# Minibinder substitutions against an Asgard C_GCAxxG_C_C family protein

The target is a C_GCAxxG_C_C family protein from the Asgard group, possibly a single domain of it: METDGELSFNCAESVIIKTRRDLQLDEIDTSCMQVASVLGGGIAGSGRVCGAVTGGVMCLGVLLGTTGTEIPAEFNRKRNQARNIIGRFLEDFATAWGTTTCRYLRAMDKGKREPAGTQRGEKNEGEFHCEEYVQWVFEWLKDYLNQ

The starting design is a 73-residue minibinder: SERELREKDARLARINRRLDRLYRELLRVKASPRAESPAGKARIRDINAQRAKLQREFVAILKEMDAIRAAMQ

This is the structural model for those sequences.
Amino acid sequence: METDGELSFNCAESVIIKTRRDLQLDEIDTSCMQVASVLGGGIAGSGRVCGAVTGGVMCLGVLLGTTGTEIPAEFNRKRNQARNIIGRFLEDFATAWGTTTCRYLRAMDKGKREPAGTQRGEKNEGEFHCEEYVQWVFEWLKDYLNQ
Amino acid sequence: SERELREKDARLARINRRLDRLYRELLRVKASPRAESPAGKARIRDINAQRAKLQREFVAILKEMDAIRAAMQ
Repeated sequence: METDGELSFNCAESVIIKTRRDLQLDEIDTSCMQVASVLGGGIAGSGRVCGAVTGGVMCLGVLLGTTGTEIPAEFNRKRNQARNIIGRFLEDFATAWGTTTCRYLRAMDKGKREPAGTQRGEKNEGEFHCEEYVQWVFEWLKDYLNQ
Repeated sequence: SERELREKDARLARINRRLDRLYRELLRVKASPRAESPAGKARIRDINAQRAKLQREFVAILKEMDAIRAAMQ
């Protein structure tokens, strides 16, 4: 539950913040946060690709992506390599969670709490499950960097 | 049909309860002093494999329901 005066970060922002802090990726800067800020809720709230996934893709892009200053052969080589690695990340996420689609992930998360404590306490259940996706993405990135 | 959607909703609810039980078990195993042992790690992997299977089933049912709703338009 949020408190007044504290920022509430979406899943993409949370991945960016955790990765920058705990994996010491100083290339993650304010521009990355600006992009991540619009990726929550499955890209601008549309229920599409999960924010934890797009946040992970952003981190991989920072590590592996092109800058647009490369000569053509190197540009293509870097982009193809990055896409192969991100493809594995996406496959691993979908294997672990069943989908990358925010709307479906949220539908599954909504039912995870047994109503044993009564149903009235259904506040912010999605925030809890978002953290599990964020942690999973972080661990994937950590493992990737340790290879 | 409306009946078909209700039947699928009931299946989703049953899967959710199974996922919740697995999640609680996962948290309990992770909190155990033996979580990092080979046996603990194996148990965590098994729980997560079972969760993943149920999550895929859940998603498949959601897609079927989306198709049914679209056809009812």

The site includes target Thr95, Ala96, Trp97, Arg103, Tyr104, Ala107, Met108 and Glu132 in helices, and Gly98, Thr99, Gly111, Lys112 and Arg113 in loops. Below, residues numbered up to 73 are the binder's, and higher numbers are the target's.

All structures and binding outcomes here are computed, not measured. Each trial modifies the best design so far, the incumbent, and is compared with it.

## Trial 1: V59N

Val59, in binder helix 2, rests against target Thr99, Tyr104 and Met108. Given V59N, the variant is expected to fall far short of the incumbent in binding. No reliable pose emerges, probably because a polar amide suits this largely nonpolar patch poorly.

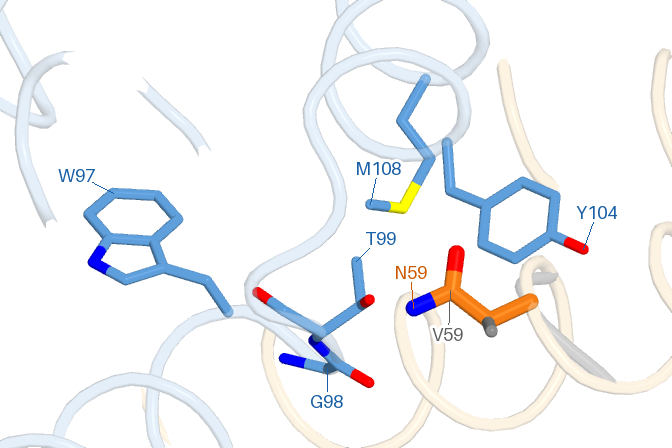
V59N overlaid on the earlier pose near Thr99, Tyr104 and Met108, with the old side chain gray, the new one orange and target residues blue. Here and below, any dashes link polar atoms that lie close in one sampled model; some don't hold up in repeat predictions, and the text doesn't count them.

## Trial 2: R17Y and R24L

Neither Arg17 nor Arg24, in helix 1, keeps a lasting contact with the target. The pair is predicted to be strongly affinity-reducing. The variant cannot be placed reliably, and the contacts explain neither the loss nor which substitution causes it.

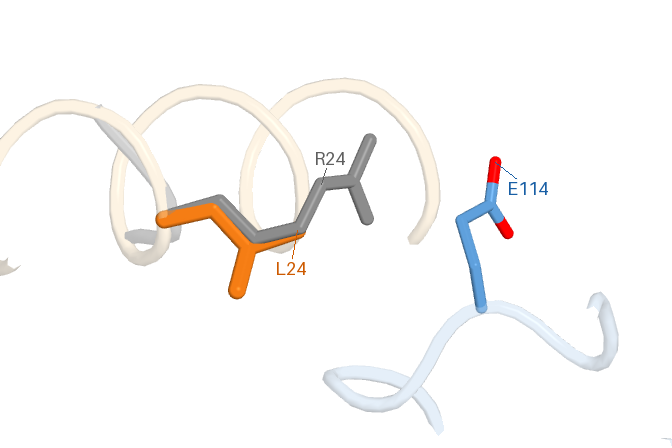
R24L overlaid on the earlier pose, with target Glu114.

## Trial 3: D20R and Q55Y

Asp20 in helix 1 touches target Lys112 and Arg113 and hydrogen-bonds to the Arg113 backbone. Gln55 in helix 2 lies against Trp97 and Met108. The computed outcome is no real change in binding.

Arg20 hydrogen-bonds to the Gly111 backbone and touches Lys112 and Pro115. Tyr55 keeps the glutamine's partners and adds a hydrogen bond to Lys112. Gains and losses may cancel, and the incumbent stays.

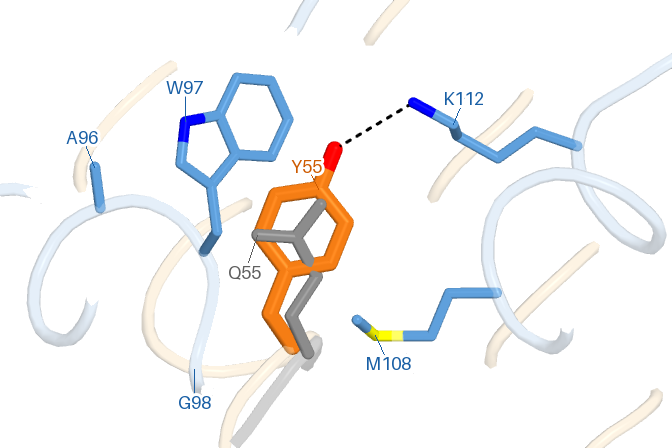
Q55Y with target Trp97, Met108 and Lys112.

## Trial 4: R24N and F58V

Arg24 has no regular partner, while Phe58 in helix 2 covers target Ala107 and Met108. For this variant, predicted affinity falls, and no dependable pose results. Valine may be too short to cover that surface, though R24N could also contribute.

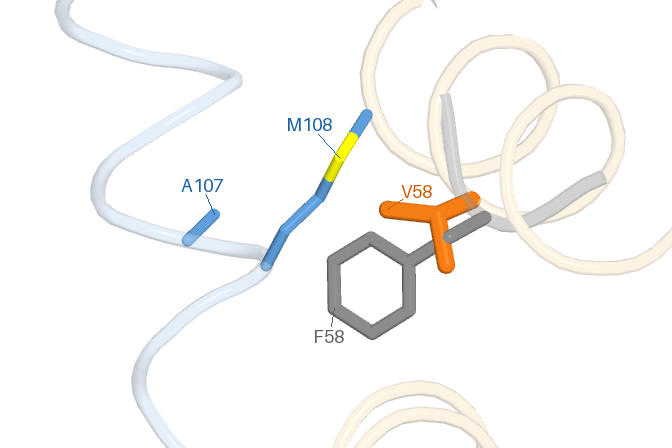
F58V with target Ala107 and Met108.

## Trial 5: L62I

Leu62 in helix 2 leans on target Tyr104. The L62I variant's predicted engagement with the target fades, and its placement is uncertain. Isoleucine is just as hydrophobic but branches closer to the backbone, so shape probably matters here.

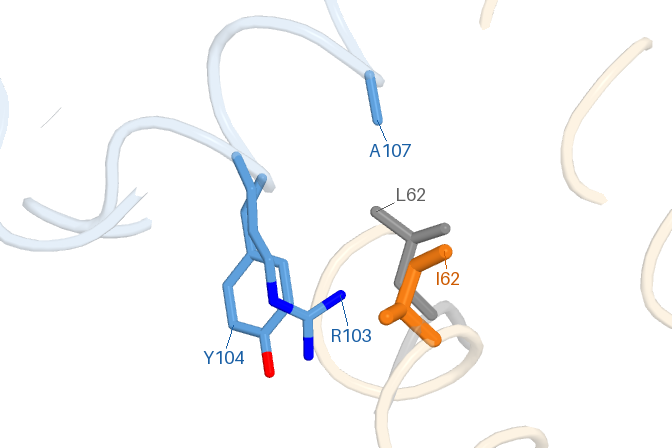
L62I with target Arg103, Tyr104 and Ala107.

## Trial 6: N16E

Asn16 in helix 1 sits against target Gly111. Given N16E, the variant is expected to bind far more weakly than the incumbent. It has no trustworthy pose. A longer, charged side chain may fit badly so near the target's backbone carbonyls.

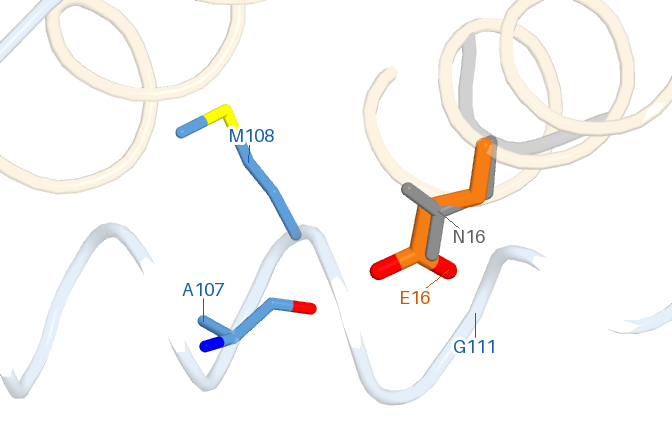
N16E overlaid on the earlier pose, with target Ala107, Met108 and Gly111.

## Trial 7: Y23K

Tyr23 in helix 1 rests against target Glu132. Y23K is predicted to be affinity-enhancing, and the variant becomes the incumbent.

Lys23 forms a salt bridge with Glu132, plausibly a better match for a carboxylate than an aromatic ring offers. Binder Asn16 also trades its Gly111 contact for hydrogen bonds to the backbone of Ala107 and Met108.

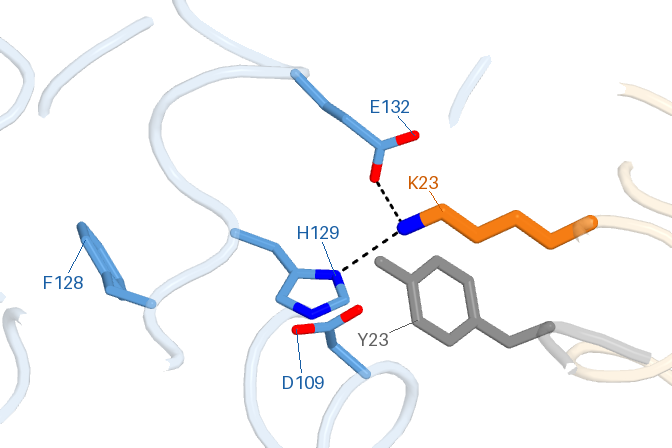
Y23K with target Asp109, His129 and Glu132.

## Trial 8: R51Y

In the new incumbent, Arg51 in helix 2 only grazes target Trp97 and Glu132. The computed outcome of R51Y is a large loss of binding, with no reliable pose. Arg51 bridges to Glu132 in the starting design, so its charge may matter even when direct contact is light.

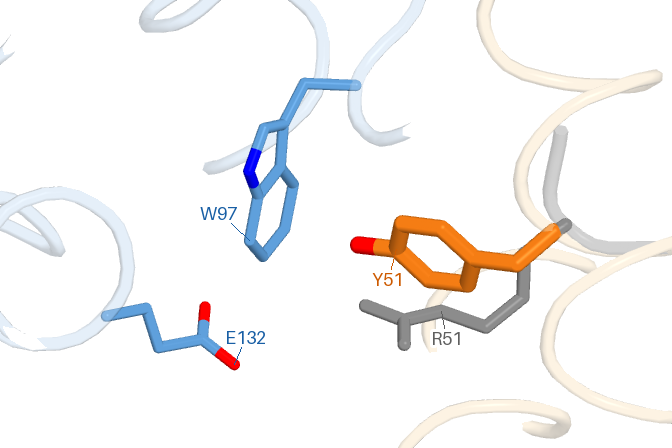
R51Y overlaid on the earlier pose, with target Trp97 and Glu132.

## Trial 9: D66V

Asp66 in helix 2 forms a salt bridge with target Arg103 and a hydrogen bond with Tyr104. For the D66V variant, predicted affinity falls sharply. The pose is unresolved, probably because valine can supply neither interaction.

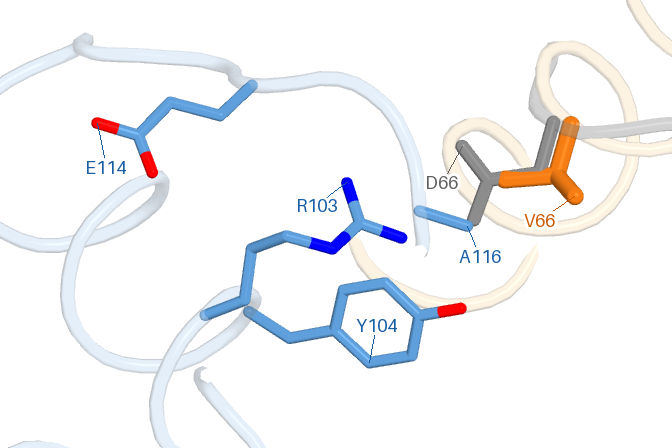
D66V overlaid on the earlier pose, with target Arg103 and Tyr104.

## Trial 10: R69E

Arg69, late in helix 2, has no consistent target partner. The R69E variant's predicted engagement intensifies greatly, and it takes over as incumbent, carrying Y23K along.

Glu69 forms a salt bridge with target Arg113, so the charge reversal probably turns an unfavorable neighbor into a partner. Binder Asn16 and Phe58 gain contact with Gly111, and Leu62 with Ala107, while Asn16 loses its hydrogen bond to Ala107.

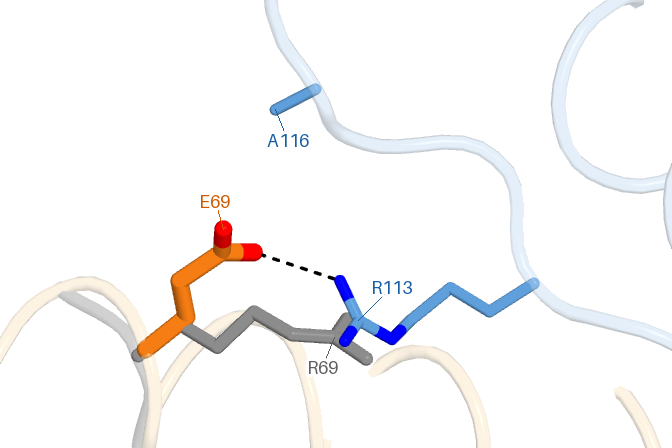
R69E with target Arg113 and Ala116.

## Trial 11: V59N

Val59 still meets target Thr99, Tyr104 and Met108, now in a design containing Lys23 and Glu69. Given V59N, the variant is expected to trail the incumbent badly in binding. Again no reliable pose appears, suggesting that the added salt bridges cannot offset a polar group here.

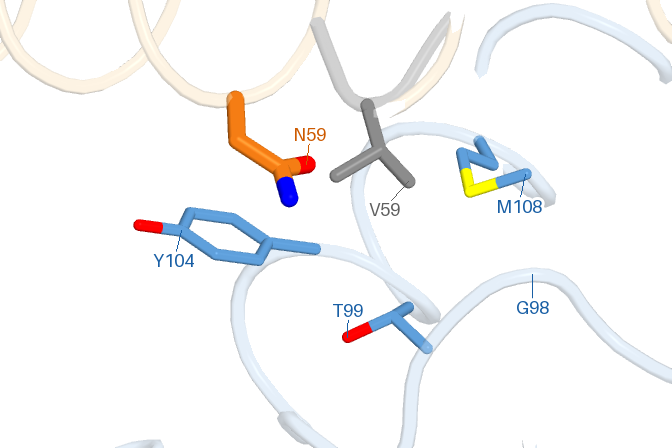
V59N with target Thr99, Tyr104 and Met108.

## Trial 12: V59T

Threonine keeps the shape of Val59 against the same target residues but swaps a methyl for a hydroxyl. V59T is predicted to be strongly affinity-reducing. Thr59 retains only the Tyr104 contact. Together with the asparagine results, this points to polarity as the likely problem.

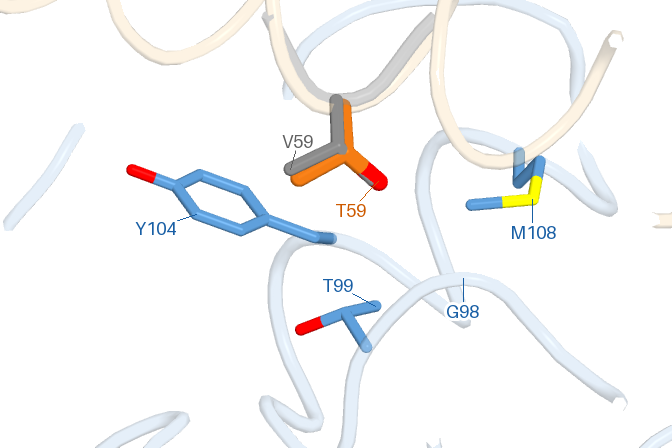
V59T with target Thr99, Tyr104 and Met108.

## Trial 13: D9E and N16F

In helix 1, Asp9 just brushes target Arg113, while Asn16 hydrogen-bonds to the Met108 backbone and touches Gly111. The computed outcome is a large loss of binding, without a credible pose. Phenylalanine cannot make that hydrogen bond and, like glutamate, may be too long here, although D9E could share responsibility.

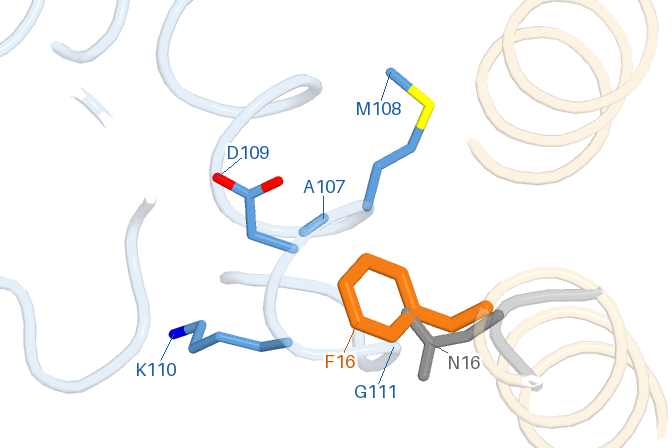
N16F overlaid on the earlier pose, with target Ala107, Met108 and Gly111.

## Trial 14: F58L and K63A

Phe58 spans target Ala107, Met108 and Gly111, and Lys63, also in helix 2, lies along Tyr104. For this variant, predicted affinity falls.

Leu58 reaches only Met108, and Ala63 hardly meets Tyr104. Binder Val59 exchanges Met108 for Gly98, and Arg51 loses the Glu132 salt bridge it makes in the incumbent. Reduced coverage is a plausible cause, but neither substitution is isolated.

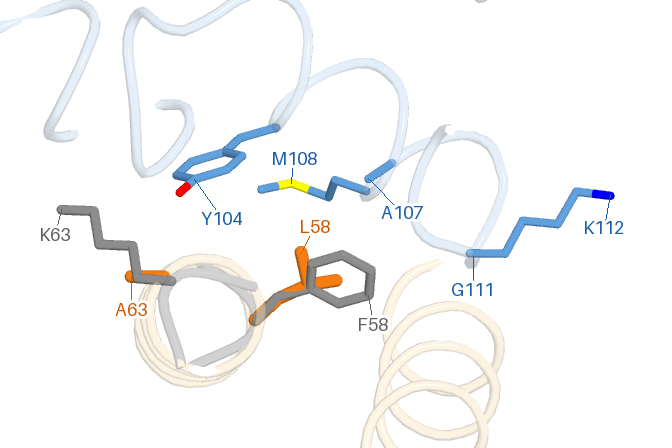
F58L and K63A with target Tyr104, Ala107, Met108 and Gly111.

## Trial 15: A13E and K23Y

Ala13 in helix 1 skims target Gly111, and Lys23 pairs with Glu132. The variant's predicted engagement fades sharply.

Glu13 finds no lasting partner, and Tyr23 only grazes Glu132. Binder Arg56 gains a hydrogen bond to the Thr95 backbone, and Val59 a contact with Gly98. Losing the salt bridge likely hurts, consistent with trial 7, though A13E may add to the damage.

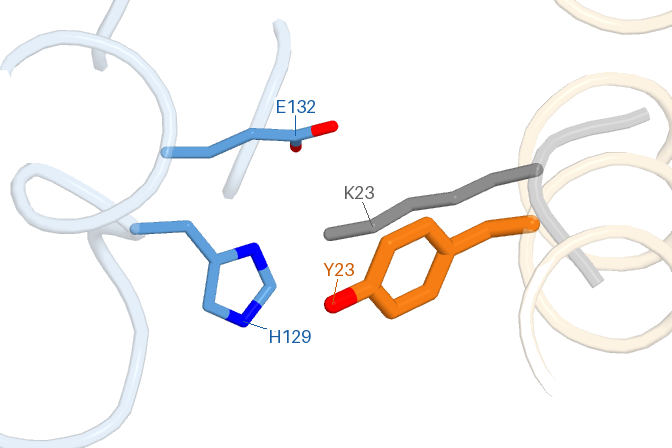
K23Y with target His129 and Glu132.

## Trial 16: Q55N and I61T

Gln55 touches target Trp97 and Met108, while Ile61, also in helix 2, has no stable target contact. Given both substitutions, the variant is expected to surpass the incumbent in binding, and both are carried forward.

Asn55 keeps those partners and adds a hydrogen bond to the Ala96 backbone; Thr61 still has no partner. Binder Ala52 gains contact with Ala96, and Arg56 touches Gly98 and hydrogen-bonds to the Thr95 backbone. In exchange, Asn16 loses its bond to Met108, and Val59 leaves Tyr104 and Met108. The shorter amide may seat the helix closer to Ala96, but the credit cannot be split between the substitutions.

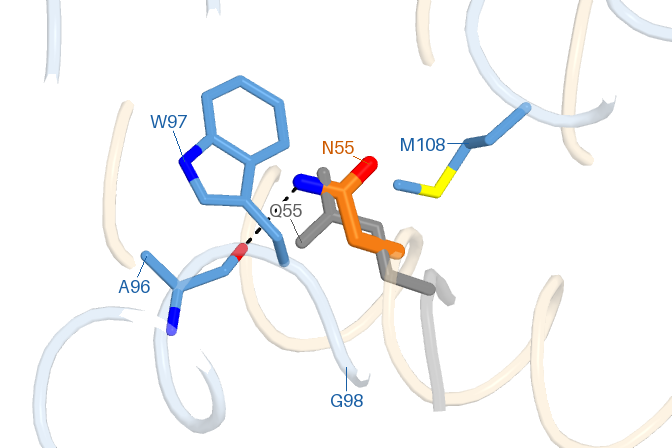
Q55N with target Ala96, Trp97 and Met108.

## Trial 17: F58Y

Phe58 again covers target Ala107, Met108 and Gly111. F58Y is predicted to be affinity-neutral, so the incumbent stays.

Tyr58 touches only Met108, while binder Val59 regains Met108 and Asn16 loses Gly111. Leu58 had the same lone partner in a variant that fared worse, so the contacts alone do not explain this tolerance. Keeping an aromatic ring may help.

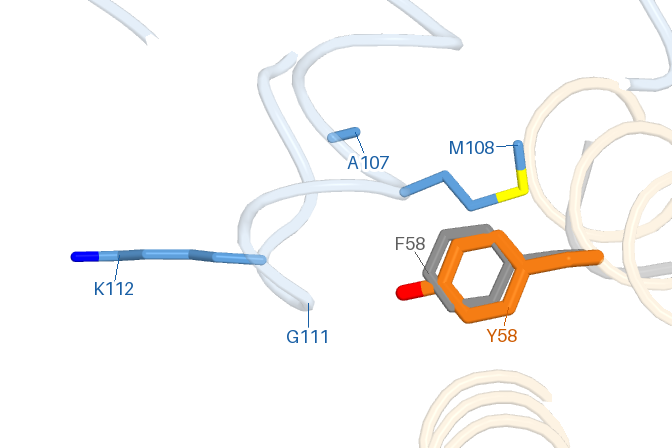
F58Y with target Ala107, Met108 and Gly111.

## The resulting design

The best design overall comes from trial 16 and carries Y23K, Q55N, I61T and R69E: SERELREKDARLARINRRLDRLKRELLRVKASPRAESPAGKARIRDINAQRAKLNREFVATLKEMDAIEAAMQ

It is predicted to bind far better than the starting design, with a confidently modelled interface.

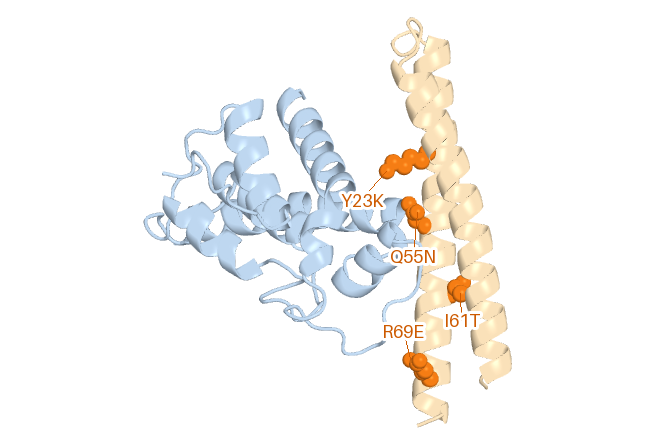
The final complex, with the target pale blue, the binder pale orange and side chains that differ from the start as orange spheres.

## What this target wants from a binder

The predictions favor a nonpolar center on helix 2: an aromatic ring at 58 over target Ala107 and Met108, valine at 59 by Gly98 and Thr99, and leucine at 62 against Tyr104. Lys63 also lines Tyr104, though it is never tested alone.

Around that center, they favor complementary charges. Binder Lys23 and Arg51 face target Glu132. Asp66 pairs with Arg103 and Arg113 and hydrogen-bonds to Tyr104, and Glu69 also pairs with Arg113. Short amides appear to suit the target's exposed backbone, with Asn16 beside Gly111 and Asn55, introduced alongside Thr61, bonding to Ala96.

The predictions argue against polar side chains at 59, isoleucine at 62, glutamate at 16, and removing the charge at 23, 51 or 66. Bulk at 16, smaller side chains at 58 and replacing Arg24 also look risky, though that evidence comes only from paired substitutions.